The binder covers a patch where helices, strands and loops meet on a bacterial NAD-dependent epimerase/dehydratase family protein. On one side, the end of a helix exposes charged side chains and backbone groups. On the other, a hydrophobic pocket lies beside the N terminus.

Target sequence: MRVFLTGSTGFIGGSLATELLRSGHEVVGLTRSPAAVKPLAELGVEPVVGSLDDPVLLAREAARADAVINAADSDHHGAVVALSEALAGSGKPLLHTSVQHRGG

Starting antibody Fv: VH: QVQLQQPGAELVKPGASVKLSCKASGYTFTKHVMNWVKQRPGQGLEWIGNVIPRFDEINYNEKFKNKATLTVDTSSSTAYMQLSSLTSDDSAFYYCVRMKNGNLDYWGQGTLVTVSA VL: EIVMTQAAPSVPVTPGESVSISCRSSKSLKDFFGFIQLNWFLQRPGQSPQLLIYRLSNRYSGVPDRFSGSGSETAFTLRTSRVEAEDVGVYYCMQNVQSPYTFGSGTKLELK

Structure prediction before any mutation:
Amino acid sequence: MRVFLTGSTGFIGGSLATELLRSGHEVVGLTRSPAAVKPLAELGVEPVVGSLDDPVLLAREAARADAVINAADSDHHGAVVALSEALAGSGKPLLHTSVQHRGG
Amino acid sequence: QVQLQQPGAELVKPGASVKLSCKASGYTFTKHVMNWVKQRPGQGLEWIGNVIPRFDEINYNEKFKNKATLTVDTSSSTAYMQLSSLTSDDSAFYYCVRMKNGNLDYWGQGTLVTVSA
Amino acid sequence: EIVMTQAAPSVPVTPGESVSISCRSSKSLKDFFGFIQLNWFLQRPGQSPQLLIYRLSNRYSGVPDRFSGSGSETAFTLRTSRVEAEDVGVYYCMQNVQSPYTFGSGTKLELK
Repeated sequence: MRVFLTGSTGFIGGSLATELLRSGHEVVGLTRSPAAVKPLAELGVEPVVGSLDDPVLLAREAARADAVINAADSDHHGAVVALSEALAGSGKPLLHTSVQHRGG
Repeated sequence: QVQLQQPGAELVKPGASVKLSCKASGYTFTKHVMNWVKQRPGQGLEWIGNVIPRFDEINYNEKFKNKATLTVDTSSSTAYMQLSSLTSDDSAFYYCVRMKNGNLDYWGQGTLVTVSA
Repeated sequence: EIVMTQAAPSVPVTPGESVSISCRSSKSLKDFFGFIQLNWFLQRPGQSPQLLIYRLSNRYSGVPDRFSGSGSETAFTLRTSRVEAEDVGVYYCMQNVQSPYTFGSGTKLELK
């Protein structure tokens, strides 16, 4: 699968990217930092420079993916809306994660 | 154009070892997982294991962990499988198979290993 | 390990007929994302296997639209409409939700 992953340079996002790559999936990772482009590419992640504040970018990358994981910030309403609307009616999974897990 | 080049045949003696090669071209070798599959003539398919070149990781089917050794040479985009202590049960076609996006989407033509005294 | 069962070893067919090939798994093939990781391969005589269907129902690139896959989490069907001579061969189902990856025993599609 092609998976669009936000928070790709964070601890949780980076761990998810590695597990997806081990399973033979393609990972597209959002990063705010141009400096992360080379390290992400060396890991095997296709980097996309941008932010959660860019709903057009989020919608475009979500539409190109088979699945989306938001590992950056599930409380970012604009990002959640943009991702949800881009995947509406498609049957594609959208997963949100948090650092403390759902119960905590 | 994707290619997985395998030698067509290997004739080997019982008790020996053989090292099978799979040279990949037409894609970035380290981007995708390489699998190996056994097929005895006229029979079904068995997954042997895979190599994840980016992480230098190897996963084996338990049935083959003492029979097969999987390696890669990323500089030559080549995957290898060594089969040890060969018996007649090892006579089979052996395929290398690319896994892209989780799919076994491109198969080599296979190497026929024949174990004969 | 997950056992894949193809109960029919062969299915005789006349060109132009529609045919279904069945496969069952001993466990659910649903992955973390909710996709069913069931795949179908065709091996024509003298050739290596070729991917036909991935993730239950998706046709691989270049596969004719007369091939379709369907099923539940543990019971699967490959259907081909209007069988052609080039469709002769052995069809394998395969799961890749859990290591070791496992194949069904194959179902040979034969001309009557």

Every structure and every effect on binding here is computed rather than measured. Numbering runs sequentially along each chain. Antibody residues are labelled heavy or light, and unlabelled residues belong to the target. Each mutant is compared with the parent, the best design so far.

At the start, CDR-H2 gathers around the target's R22, CDR-H3 forms backbone hydrogen bonds with M1 and G24, and the phenylalanines of CDR-L1 cover the hydrophobic side.

## Mutant 1

Consider heavy K31→R/R54→K. Relative to the parent, predicted affinity is lowered. In the parent, heavy K31 makes no steady contact, while heavy R54 hydrogen-bonds to the backbone of E42 and L43. Lysine may reproduce those bonds poorly, but the mutant cannot be placed reliably on the target, and neither substitution can be blamed alone.

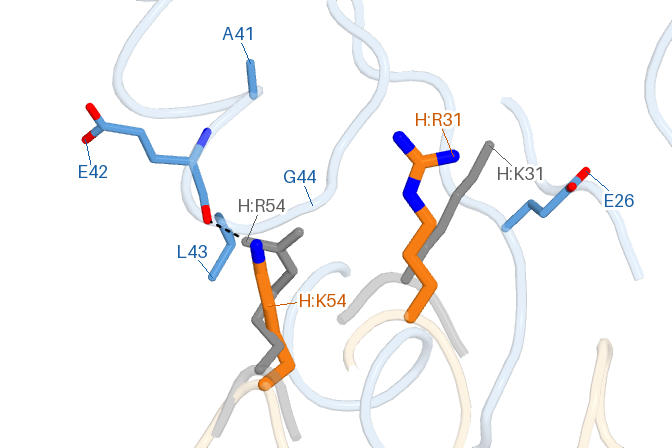
Heavy K31→R/R54→K with target E26, E42, L43 and G44, showing old side chains in gray, new ones in orange and target residues in blue. In every panel, a dashed line is a polar contact in that particular model; a bond that most other predictions lack is treated as absent in the text.

## Mutant 2

Heavy E57→V yields a far looser binder in the prediction. The glutamate lies against R22 and forms a salt bridge with it. Valine is short and uncharged, and no dependable binding geometry emerges, which suggests that the charge pair anchors CDR-H2.

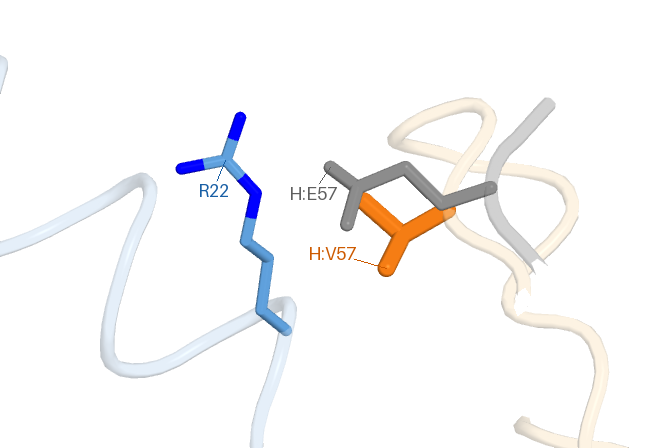
Heavy E57→V, laid onto the parent's pose, with target R22.

## Mutant 3

Here heavy G102→K keeps predicted binding about steady. Lysine preserves the glycine's backbone hydrogen bond with G24, adds a bond to the backbone of S23 and rests against H25. Nearby, heavy N101 comes to touch E26. The added contacts bring no clear gain, so the starting design remains the parent.

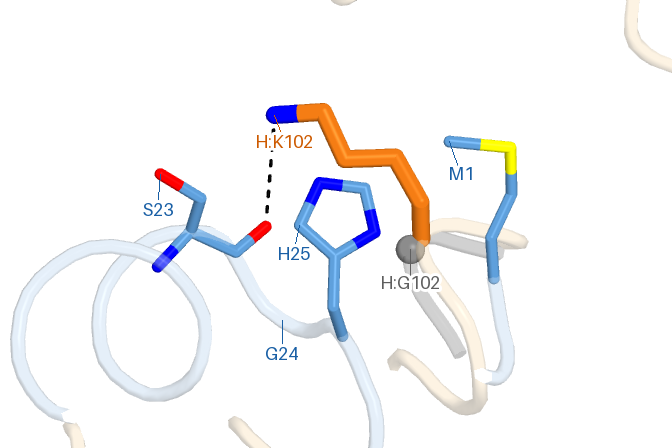
Heavy G102→K with target S23, G24 and H25.

## Mutant 4

Consider heavy N101→R. Predicted affinity is raised, and this mutant becomes the parent. Like the asparagine, this CDR-H3 arginine touches M1 and pairs its backbone with M1 and G24. It also reaches R2 and forms a salt bridge with E26, an attraction that apparently outweighs the nearby positive charge of R2.

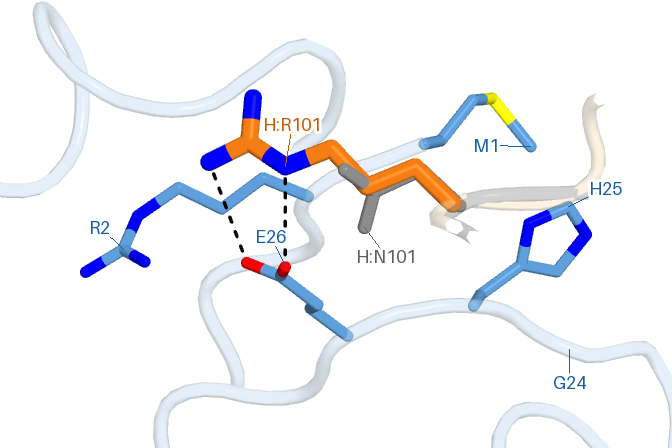
Heavy N101→R with target M1, R2, G24 and E26.

## Mutant 5

Light F33→Y is predicted to yield a far looser binder. The phenylalanine sits in the pocket lined by M1, V3, L20, A67, I69, P93 and L95. With tyrosine, the placement of the antibody becomes uncertain. The added hydroxyl probably finds neither room nor a hydrogen-bonding partner among these nonpolar side chains.

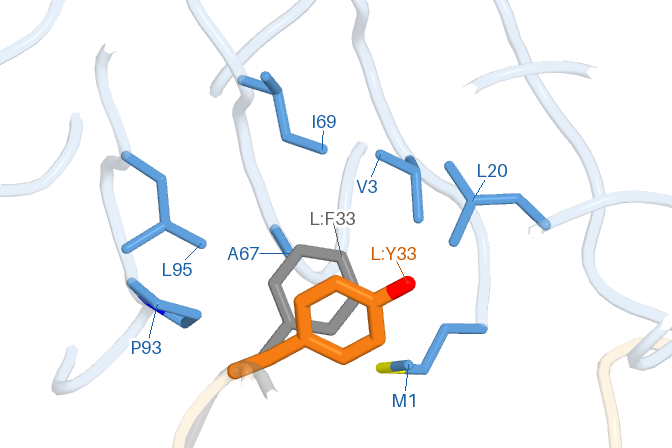
Light F33→Y, laid onto the parent's pose, with target V3, L20, I69 and L95.

## Mutant 6

Here heavy V33→H/light F35→L raises modelled binding, and both substitutions are carried forward. In CDR-H1, the valine only grazes R22 and G24, whereas histidine lies along R22, S23 and G24 and hydrogen-bonds to the backbone of L21. Carbonyls at the end of a helix often lack partners, so a donor plausibly suits this spot.

Light L35 keeps the phenylalanine's contacts with M1 and P93. Elsewhere, heavy K31 meets E26 and light R55 loses its salt bridge with D66. The histidine makes the more visible change, but the gain belongs to the pair.

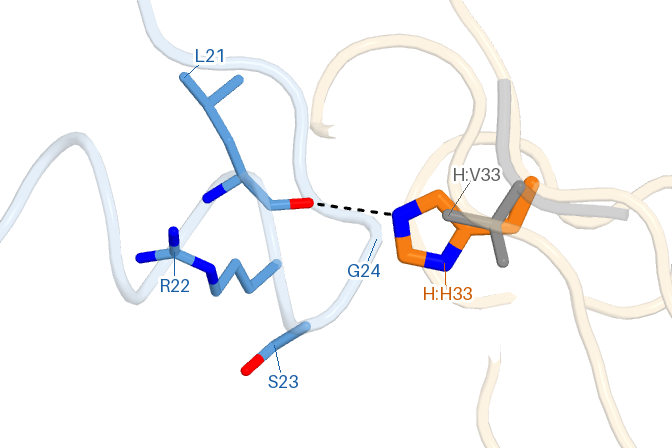
Heavy V33→H with target L21, R22, S23 and G24.

## Mutant 7

Consider heavy G102→K again, on the present parent. Predicted affinity is raised, and the lysine is kept. As before, it adds a hydrogen bond to the S23 backbone and contact with H25 while retaining the bond with G24. Heavy K31 leaves E26, and heavy E57 keeps its salt bridge to R22 but no longer nestles against it.

The lysine's own contacts do not explain why it fares better than in mutant 3. The intervening substitutions seem to matter, so a neutral change can be worth retesting in a new background.

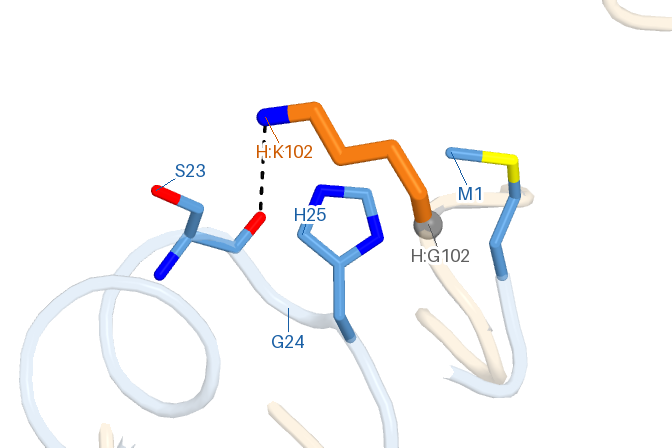
Heavy G102→K with target M1, S23, G24 and H25.

## Mutant 8

The reversion heavy R101→N yields a looser predicted binder. Asparagine hydrogen-bonds to E26 and regains a backbone bond with G24 that the parent now lacks, but it gives up the salt bridge and the contact with R2. A neutral partner for E26 appears to be worth less than a positive one.

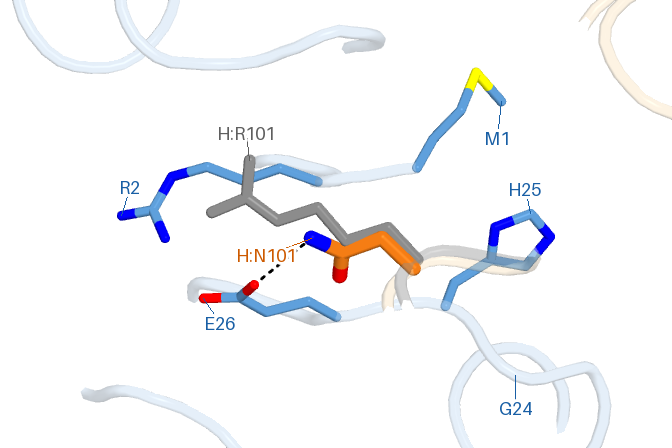
Heavy R101→N with target M1, R2, G24 and E26.

## Mutant 9

Here heavy F55→L/light R55→K lowers computed binding. Leucine still touches L21 and R22, lysine still touches M1, and heavy E57 settles back against R22. These contacts do not account for the loss, and either substitution could be responsible.

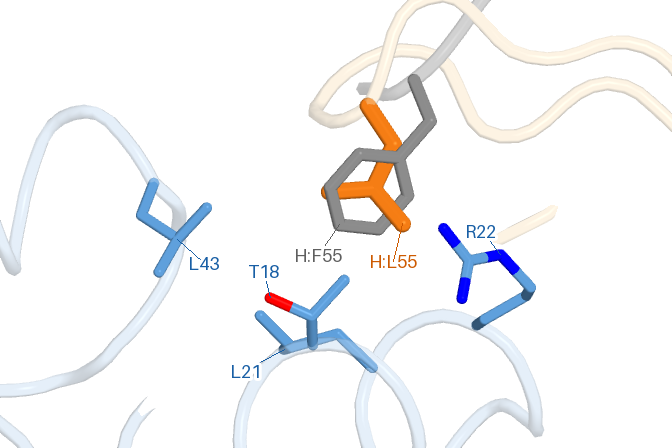
Heavy F55→L with target T18, L21, R22 and L43.

## Mutant 10

Consider heavy H33→F/R101→N. Predicted affinity is sharply lowered. Phenylalanine covers R22, S23 and G24 as histidine does, but cannot hydrogen-bond to L21. Asparagine again forfeits the salt bridge with E26, although heavy K31 now forms one.

Because heavy R101→N alone costs less on this same parent, the phenylalanine probably adds to the damage. This points to the histidine's hydrogen bond as useful beyond the bulk of its ring.

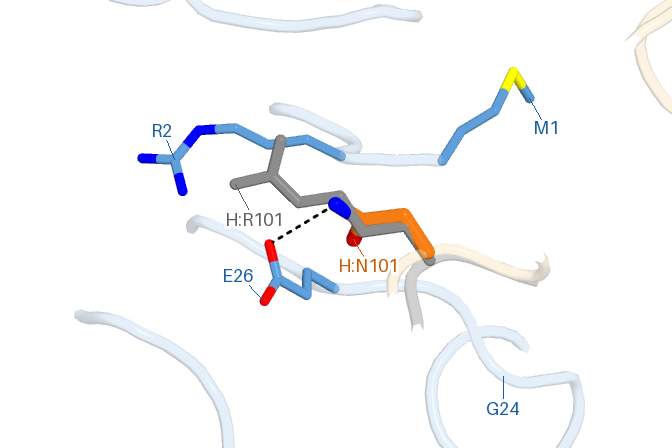
Heavy R101→N with target M1, R2, G24 and E26.

## Mutant 11

Heavy E57→V/R101→N is expected to yield a far looser binder. It removes the side chains that form salt bridges with R22 and E26, and the modelled complex is too uncertain for new contacts to be read. The result agrees with the earlier losses from each substitution alone.

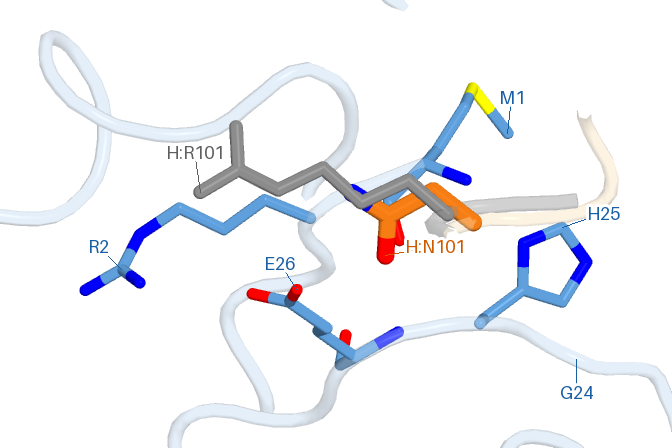
Heavy R101→N, laid onto the parent's pose, with target M1, R2 and E26.

## Mutant 12

Here heavy R101→E/light F33→H greatly lowers predicted binding. Glutamate makes backbone bonds with M1 and G24, but replaces the salt bridge with a negative charge close to E26 and D66. Histidine still meets M1, I69 and P93, but loses V3, L20, A67 and L95. Charge repulsion and a poorly filled pocket are both plausible causes, and this mutant cannot separate them.

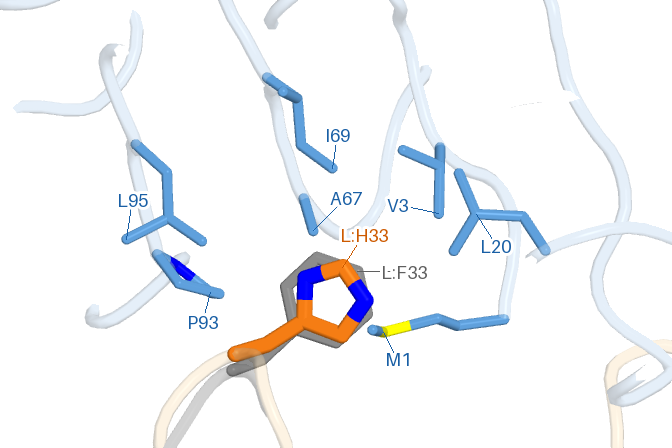
Light F33→H with target M1, V3, L20, A67, I69, P93 and L95.

## Mutant 13

Consider heavy R54→S. Predicted affinity is neither clearly raised nor lowered, so the parent stays. By now the arginine only leans on G44, without the backbone bonds it has in the starting design. Serine merely brushes L43, suggesting that this parent depends little on the position.

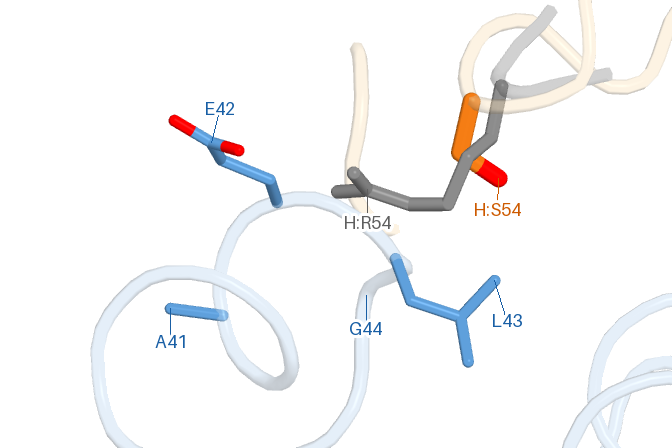
Heavy R54→S with target E42, L43 and G44.

## Mutant 14

Heavy R54→N/M99→T yields a binder predicted to be about equivalent to the parent, and is not adopted. Asparagine trades the contact with G44 for hydrogen bonds to the backbone of E42 and L43. Threonine sits against G24, where methionine only skims S23 and G24. The new bonds may do little more than replace bonds to water, or the substitutions may offset each other.

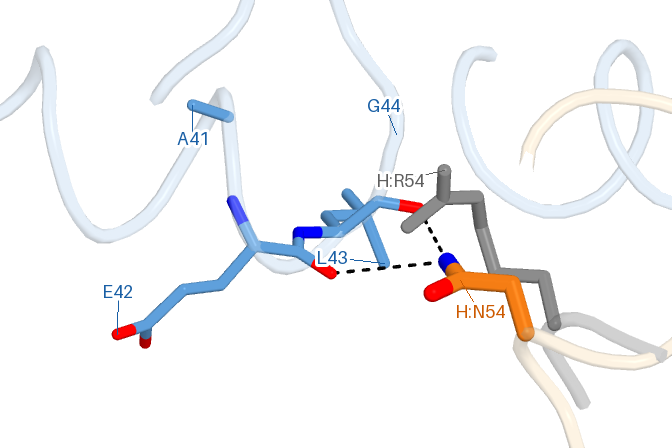
Heavy R54→N with target A41, E42, L43 and G44.

## Mutant 15

Here light L35→V keeps modelled binding roughly steady, and the parent retains leucine. The shorter valine holds on to M1 but no longer reaches P93, while light R55 recovers its salt bridge with D66. This edge of the pocket seems to accept hydrophobic side chains of different sizes.

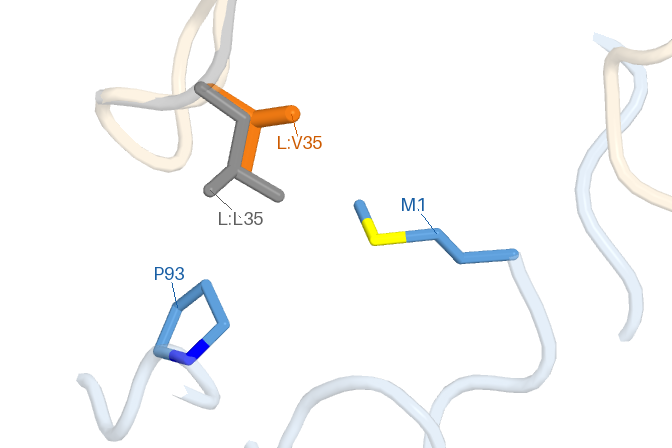
Light L35→V with target M1 and P93.

## Mutant 16

Consider heavy F55→M. Predicted affinity is essentially unchanged, and phenylalanine stays. Methionine preserves the contacts with L21 and R22 and extends to T18, while heavy E57 again lies against R22. A long, flexible side chain may replace the ring better than branched leucine does, although leucine appears only alongside another substitution.

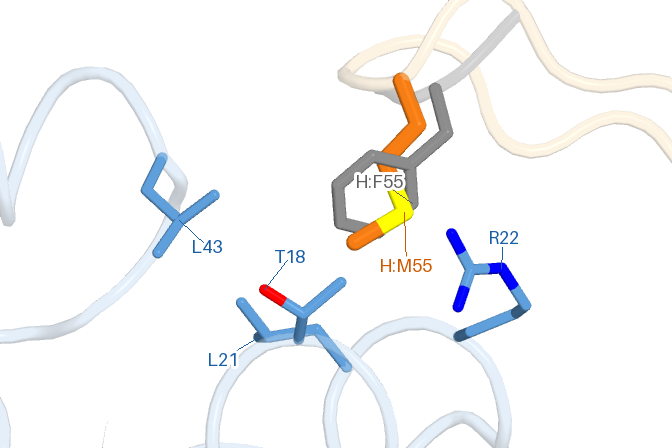
Heavy F55→M with target T18, L21, R22 and L43.

## The resulting design

The best design is mutant 7, which carries heavy V33→H/N101→R/G102→K and light F35→L. It has a confidently modelled interface and is predicted to bind far better than the starting antibody.

Final sequence: VH: QVQLQQPGAELVKPGASVKLSCKASGYTFTKHHMNWVKQRPGQGLEWIGNVIPRFDEINYNEKFKNKATLTVDTSSSTAYMQLSSLTSDDSAFYYCVRMKRKNLDYWGQGTLVTVSA VL: EIVMTQAAPSVPVTPGESVSISCRSSKSLKDFFGLIQLNWFLQRPGQSPQLLIYRLSNRYSGVPDRFSGSGSETAFTLRTSRVEAEDVGVYYCMQNVQSPYTFGSGTKLELK

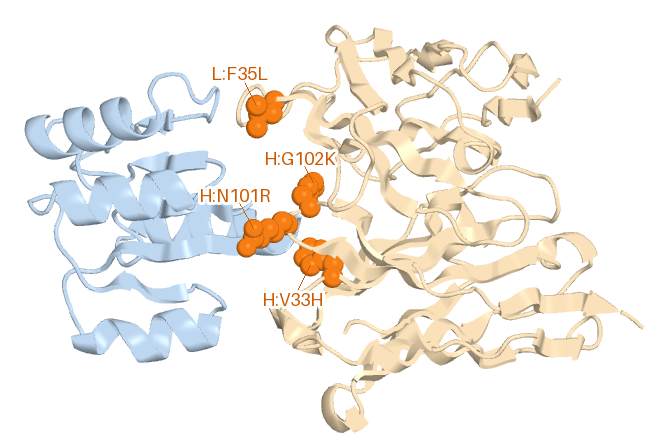
The whole final complex, with the target in pale blue, the binder in pale orange and side chains that differ from the start as orange spheres.

## What the target wants

The predictions favor a nonpolar ring in the pocket and complementary charges beside it: phenylalanine at light 33, glutamate at heavy 57 facing R22, and arginine at heavy 101 facing E26. They also favor hydrogen-bond donors for the backbone at the helix end, with histidine at heavy 33 for L21 and, once the other substitutions are present, lysine at heavy 102 for S23.

There is more freedom at the edges. In the final background, heavy 54 tolerates a small polar residue, heavy 55 takes phenylalanine or methionine, and light 35 takes leucine or valine. The predictions argue against adding polarity at light 33, removing the charge at heavy 57, placing a neutral or acidic residue at heavy 101, or giving heavy 33 a ring that cannot hydrogen-bond.